Biochemist: This site on flavin reductase mixes positively charged side chains with aromatic and aliphatic ones. How does a small binder satisfy both kinds of chemistry?

The target is: MTPFNSQDLRKGFASFATGVTVITCIDEGLNPHGITISSFNTVSLEPPLILWSLKKHSRLMPWVEVGKKHLIHVLERSQEDLAMHFATVKVDQFASIDHKLAASGLTQIDHCVAYYECETVSVHLGGDHNIIVAKVINLKNHPEKEPLIFARSKFVGLDFSEIKFS

The starting minibinder is: MEEQIKQFPPSVQKLLREAYEEAKADADKHGGDDAPYITPYPIYEVEVEDGDKTYTNTFKFPRQ

Computed backbone of the complex, before any changes:
Amino acid sequence: MTPFNSQDLRKGFASFATGVTVITCIDEGLNPHGITISSFNTVSLEPPLILWSLKKHSRLMPWVEVGKKHLIHVLERSQEDLAMHFATVKVDQFASIDHKLAASGLTQIDHCVAYYECETVSVHLGGDHNIIVAKVINLKNHPEKEPLIFARSKFVGLDFSEIKFS
Amino acid sequence: MEEQIKQFPPSVQKLLREAYEEAKADADKHGGDDAPYITPYPIYEVEVEDGDKTYTNTFKFPRQ
Repeated sequence: MTPFNSQDLRKGFASFATGVTVITCIDEGLNPHGITISSFNTVSLEPPLILWSLKKHSRLMPWVEVGKKHLIHVLERSQEDLAMHFATVKVDQFASIDHKLAASGLTQIDHCVAYYECETVSVHLGGDHNIIVAKVINLKNHPEKEPLIFARSKFVGLDFSEIKFS
Repeated sequence: MEEQIKQFPPSVQKLLREAYEEAKADADKHGGDDAPYITPYPIYEVEVEDGDKTYTNTFKFPRQ
């Protein structure tokens, strides 16, 4: 037994501020699915690799296994409703969401800070999650947009005031 | 759950109880969302149709 419960652990993890992503994929019938993920991180520049984690029993696991593609959306500061939308299970996630097909055939949601088209290269067990390592195949970036941040269990925006080294 | 459902018409209450049981089974099997660091519990939005009207409700399933 550990000296803490999962709620204590979740709160402790929230002290580490992250960006917020929505990851889209397609099922065997080419229907789009999306999920909000705060576990995205970078792995390597050469080859260009990223990681994120997904509950090992998630219904999405078959669609993001090795060789499958997904599109990672880095959310913009005004998109907190979108983050909650894809953190909620519902029957037709895209009925109320403006979206389009990207060139890859993946579903794209506009107005995001960045877009990473990815292909899964390996999957590793990490307790109750799988760690998904993926190669970045294509990149779109809008660095003028302000990112959505998740910190201390809240969605927040950035203050871009520089911390000066003195 | 029953407090949440009572505010709907009786015919809708029956449909919502069925949707609740389906959502609970799904949460037990799949864990709901995969954003446990953003939401502390699975959240399910369900829609039920009664005649020409659509009703929505949100169920939350506490972990552990």

Structural biologist: All structures and outcomes here are computed, with binding judged from predicted interfaces rather than measured. Initially, the binder's second helix meets target H57 and R59, the following loop reaches target K55, F13, F150 and F155, and the first strand pairs with the backbone of target V89.

Biochemist: What do the binder mutations K29E, P36E and P40D do in trial 1?

Structural biologist: The modelled interface is about as good as before, so the start remains the working design. In the binder's loop, E36 adds salt bridges to target R10 and K55, but position 40 loses its backbone hydrogen bond to target Q7, and T39 leaves target M84. These effects may cancel.

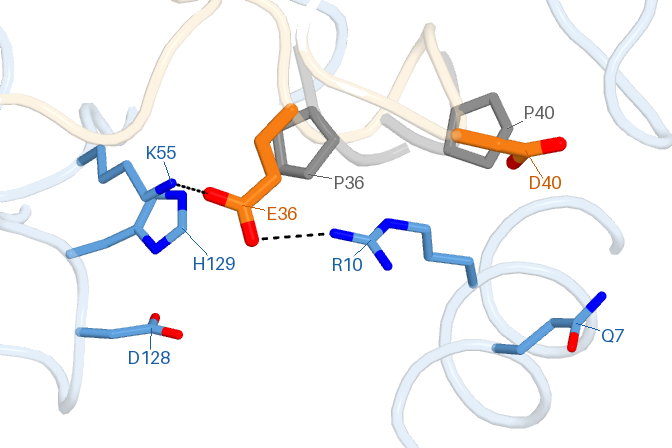
P36E and P40D, with old side chains gray, new ones orange, and target Q7, R10, K55, D128 and H129 blue. Dashes in these pictures mark polar contacts in a single prediction; only those that persist from model to model count as bonds in the text.

Biochemist: And trial 2, with D34R, P36I and I43V?

Structural biologist: A large predicted loss, with no reliable placement of the binder. Arginine at loop position 34 might be repelled by target K55, but any of the three could be responsible.

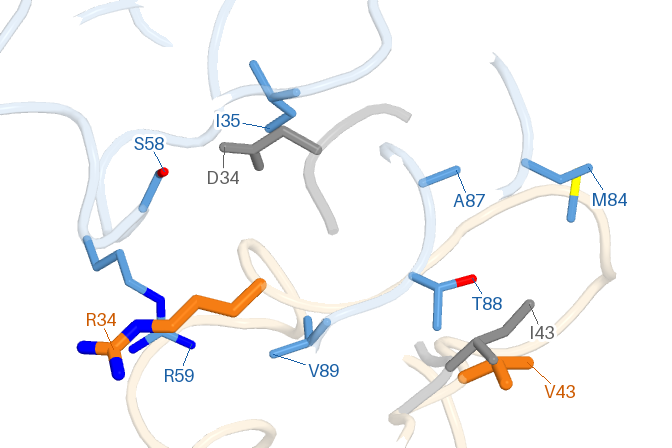
D34R and I43V, overlaid on the earlier pose, with target I35, R59, T88 and V89.

Biochemist: What about T58I alone, in trial 3?

Structural biologist: The prediction holds level. Neither side chain at this second-strand position keeps contact with the target.

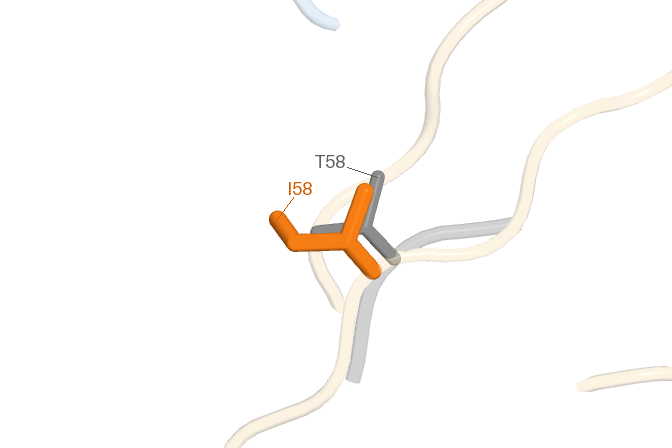
T58I, with no target residue near enough to draw.

Biochemist: Trial 4 combines D33Y, Y44W and R63D. What happens?

Structural biologist: The modelled interface deteriorates sharply, and the pose becomes uncertain. Binder Y44 originally rests against target V89, where tryptophan may be too bulky. Any benefit from removing binder R63's positive charge near target K55 doesn't rescue the combination.

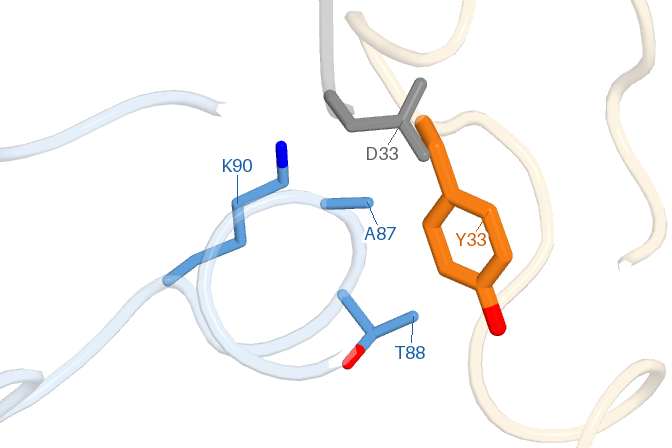
D33Y with target A87, T88 and K90.

Biochemist: How do H30Y, A35K and Y37R fare in trial 5?

Structural biologist: They bring a heavy predicted loss and no trustworthy pose. In the working design, binder H30 touches target H57 and R59, and binder Y37 lies against target F13. Disturbing these while adding positive charge near a basic surface plausibly hurts.

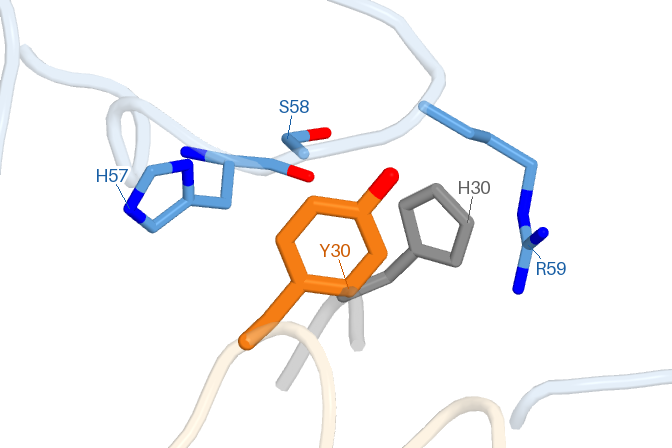
H30Y, overlaid on the earlier pose, with target H57, S58 and R59.

Biochemist: And D33I, P40E and R63H in trial 6?

Structural biologist: There is no appreciable predicted change. Binder I33 nestles against target I35, A87 and V89, and binder H63 hydrogen-bonds to target R10, while the bond to target Q7 disappears. New contacts need not add up to a better interface.

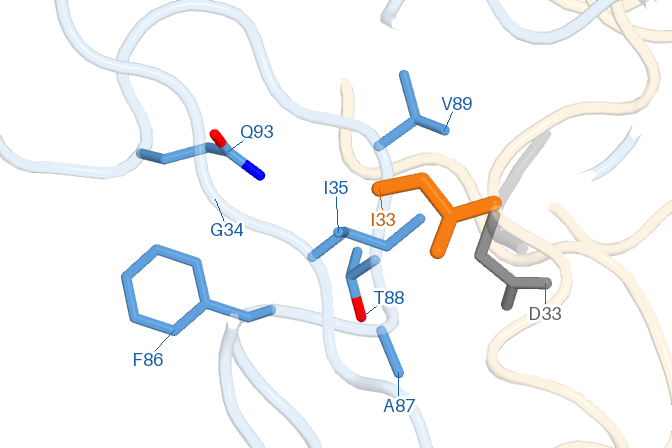
D33I with target I35, A87 and V89.

Biochemist: What does K29E do by itself, in trial 7?

Structural biologist: The modelled interface stays much the same. Lysine or glutamate, this helix residue only grazes target H57, so its charge seems unimportant.

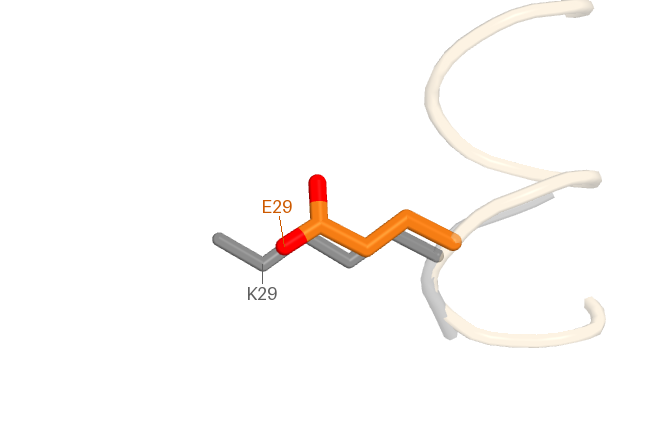
K29E, with no target residue close enough to show.

Biochemist: Trial 8 has D26A, K29L and I38Y. The result?

Structural biologist: A steep predicted loss, leaving the binder's position unresolved. Alanine cannot keep binder D26's salt bridge to target R59, and tyrosine may fit poorly where binder I38 meets target S38, F150 and F155.

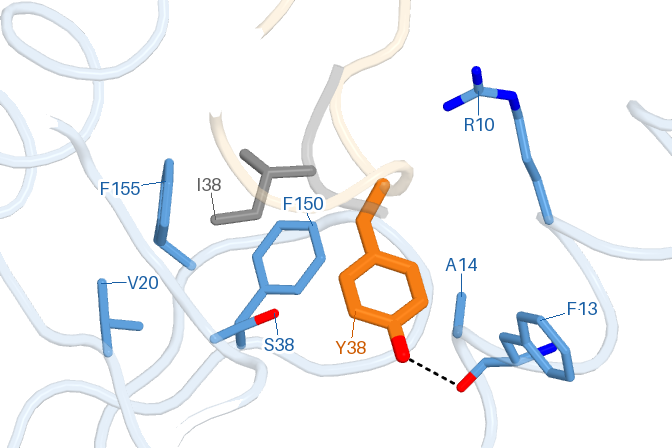
I38Y with target F13, S38, F150 and F155.

Biochemist: What about A27L, P36E and P40D in trial 9?

Structural biologist: The modelled interface improves greatly, and this becomes the working design. Where proline merely touches target K55, binder E36 forms a salt bridge, and it also makes a backbone hydrogen bond with target R10. Binder D40 trades the bond to target Q7 for a salt bridge to R10. Nearby, binder D33 now pairs with target K55, and binder D34 meets target I37.

Acids suit these basic residues, yet the same loop mutations give no gain in trial 1. That points to A27L, perhaps in combination with them. Binder L27 has no lasting target contact, so it may act by positioning the helix and loop.

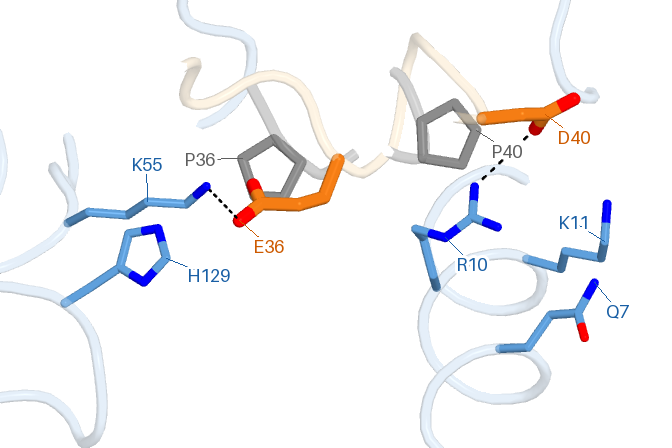
P36E and P40D with target Q7, R10, K55 and H129.

Biochemist: What follows from H30Y, D40Q and R63M in trial 10?

Structural biologist: A large predicted loss against the new working design, without a dependable pose. Glutamine lacks the charge that pairs binder D40 with target R10, and tyrosine may disrupt binder H30's hydrogen bond. Neither effect is isolated.

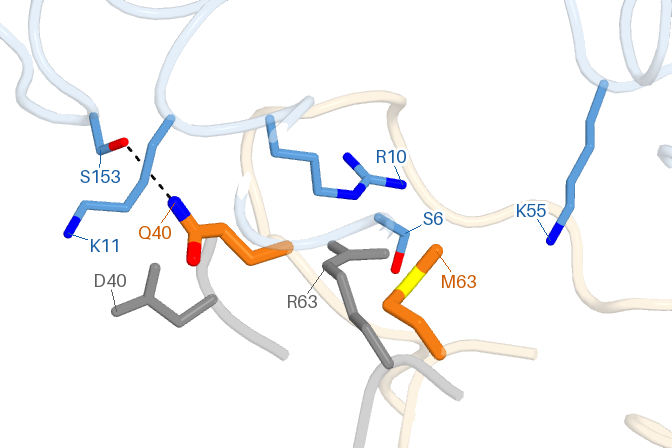
R63M and D40Q with target S6, R10, K11 and K55.

Biochemist: And trial 11, with D26E, E36H and I38E?

Structural biologist: The modelled interface deteriorates badly, and no convincing pose emerges. Likely costs are losing the binder's E36 salt bridge to target K55 and putting a charge against target F150 and F155.

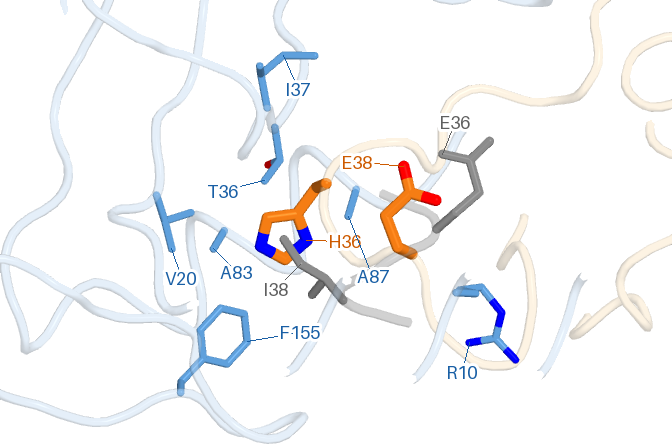
I38E and E36H, overlaid on the earlier pose, with target R10, T36, I37 and F155.

Biochemist: Trial 12 brings D26E, E36Q and I43E. How does it compare?

Structural biologist: It is another major predicted loss, again with uncertain placement. E36Q neutralizes a partner of target K55, while I43E puts an acid where isoleucine leans on target T88. Even D26E could matter, since salt bridges depend on reach.

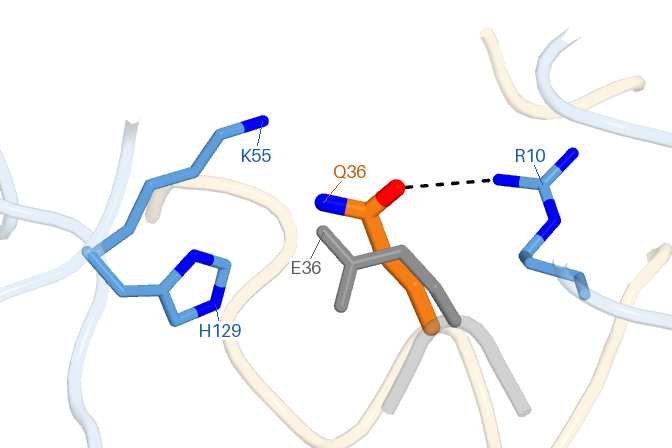
E36Q with target R10, K55 and H129.

Biochemist: What do I38V, I43Y and R63Y give in trial 13?

Structural biologist: The predicted loss is large. Local contacts don't explain it: binder V38 still touches target F150 and F155, binder Y43 keeps the strand pairing, and binder Y63 hydrogen-bonds to target R10. However, binder D33 releases target K55 and binder D34 leaves target I37, suggesting a disturbed loop.

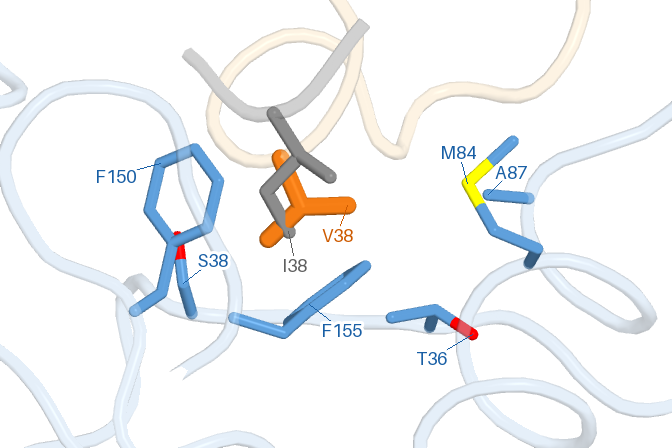
I38V with target T36, F150 and F155.

Biochemist: And E36A, I38V and R63M in trial 14?

Structural biologist: The modelled interface deteriorates greatly, and the binder shifts. Its V38 and M63 still reach the target, and its A36 makes a backbone hydrogen bond with target S38. But target K55 loses its salt bridges to binder positions 33 and 36, a plausible cause.

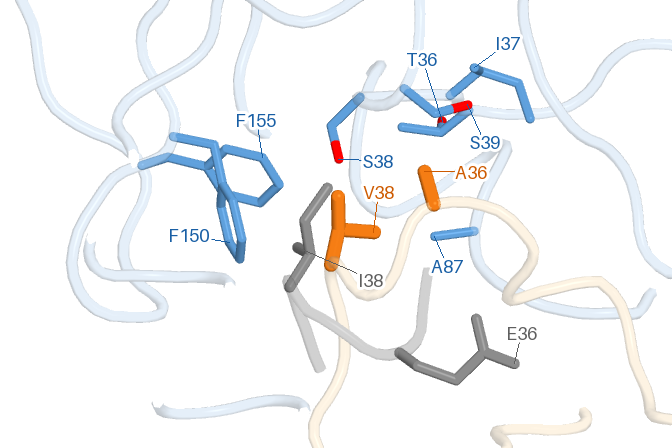
I38V and E36A with target T36, S38, F150 and F155.

Biochemist: What happens with P42V in trial 15?

Structural biologist: It gives a predicted gain and joins the working design. Neither residue engages the target steadily, so contacts offer no explanation. Valine generally suits strands better than proline and may steady this one, which pairs with target V89.

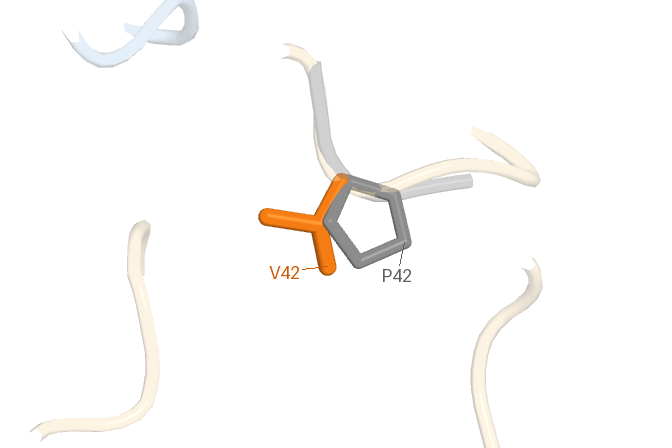
P42V, with no target residue within drawing range.

Biochemist: How about H30F in trial 16?

Structural biologist: The modelled interface deteriorates. Phenylalanine still lies against target R59 but cannot reproduce histidine's hydrogen bond to the backbone of target H57. Binder D34 also changes partners, leaving target I35, I37 and K55. A ring alone appears insufficient here.

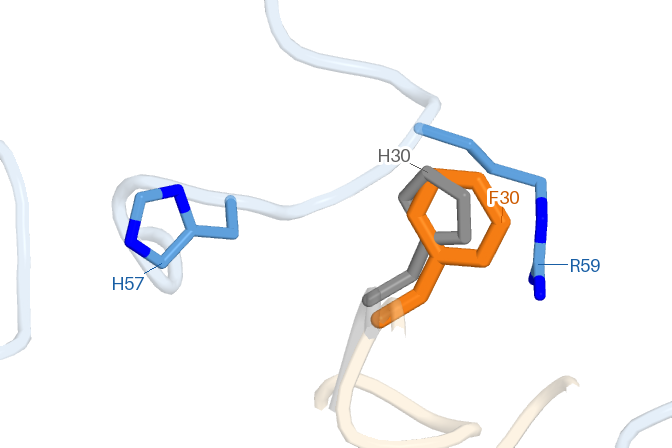
H30F with target H57 and R59.

Biochemist: And D33F, A35T and I43M in trial 17?

Structural biologist: They produce a large predicted loss. Binder F33 finds target L60 and V89 but gives up aspartate's salt bridge and backbone hydrogen bond with target K55. The binder's G31 and D34 lose contacts too, while its T35 only brushes the target and its M43 preserves the strand pairing. Trial 6 tolerates a hydrophobic residue at 33, so the cost may reflect phenylalanine's bulk or a salt bridge that the starting design lacks.

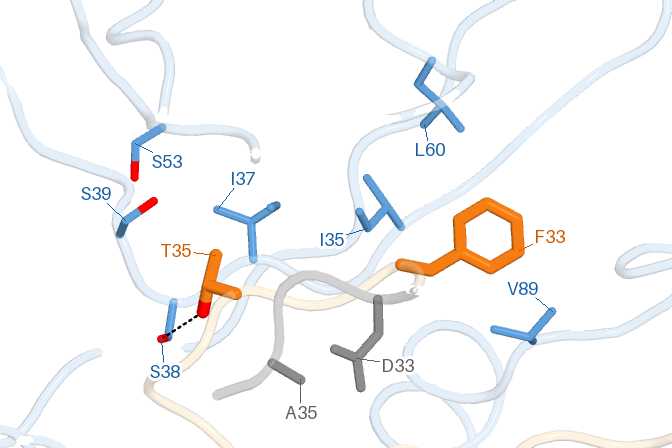
D33F and A35T with target I35, I37, L60 and V89.

Biochemist: Which design is best overall?

Structural biologist: The one from trial 15, carrying A27L, P36E, P40D and P42V. Its interface is confidently modelled and represents a large predicted gain over the start.

Its sequence is: MEEQIKQFPPSVQKLLREAYEEAKADLDKHGGDDAEYITDYVIYEVEVEDGDKTYTNTFKFPRQ

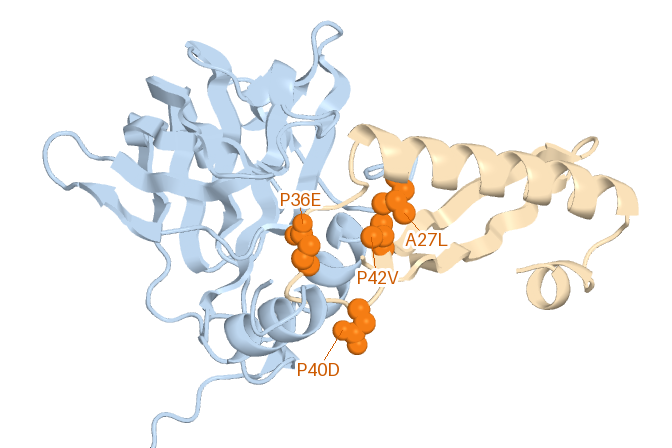
The final complex, with the target pale blue, the binder pale orange, and the side chains from A27L, P36E, P40D and P42V as orange spheres.

Biochemist: So what does this target want from a binder?

Structural biologist: The predictions favor acids facing its basic residues: binder D26 at target R59, D33 and E36 at target K55, D40 at target R10, and E45 at target K90. They favor hydrophobic packing too, with binder Y37 on target F13, I38 on target F150 and F155, and I43 and Y44 along target T88 and V89. Most of these preferences are inferred from contacts and combined mutations.

Single mutations support a hydrogen-bonding histidine at binder position 30 and valine over proline at 42, while leucine at 27 appears to help indirectly. The predictions argue against combinations that add positive charge to the binder's loop, neutralize its paired acids, or replace I38 or I43.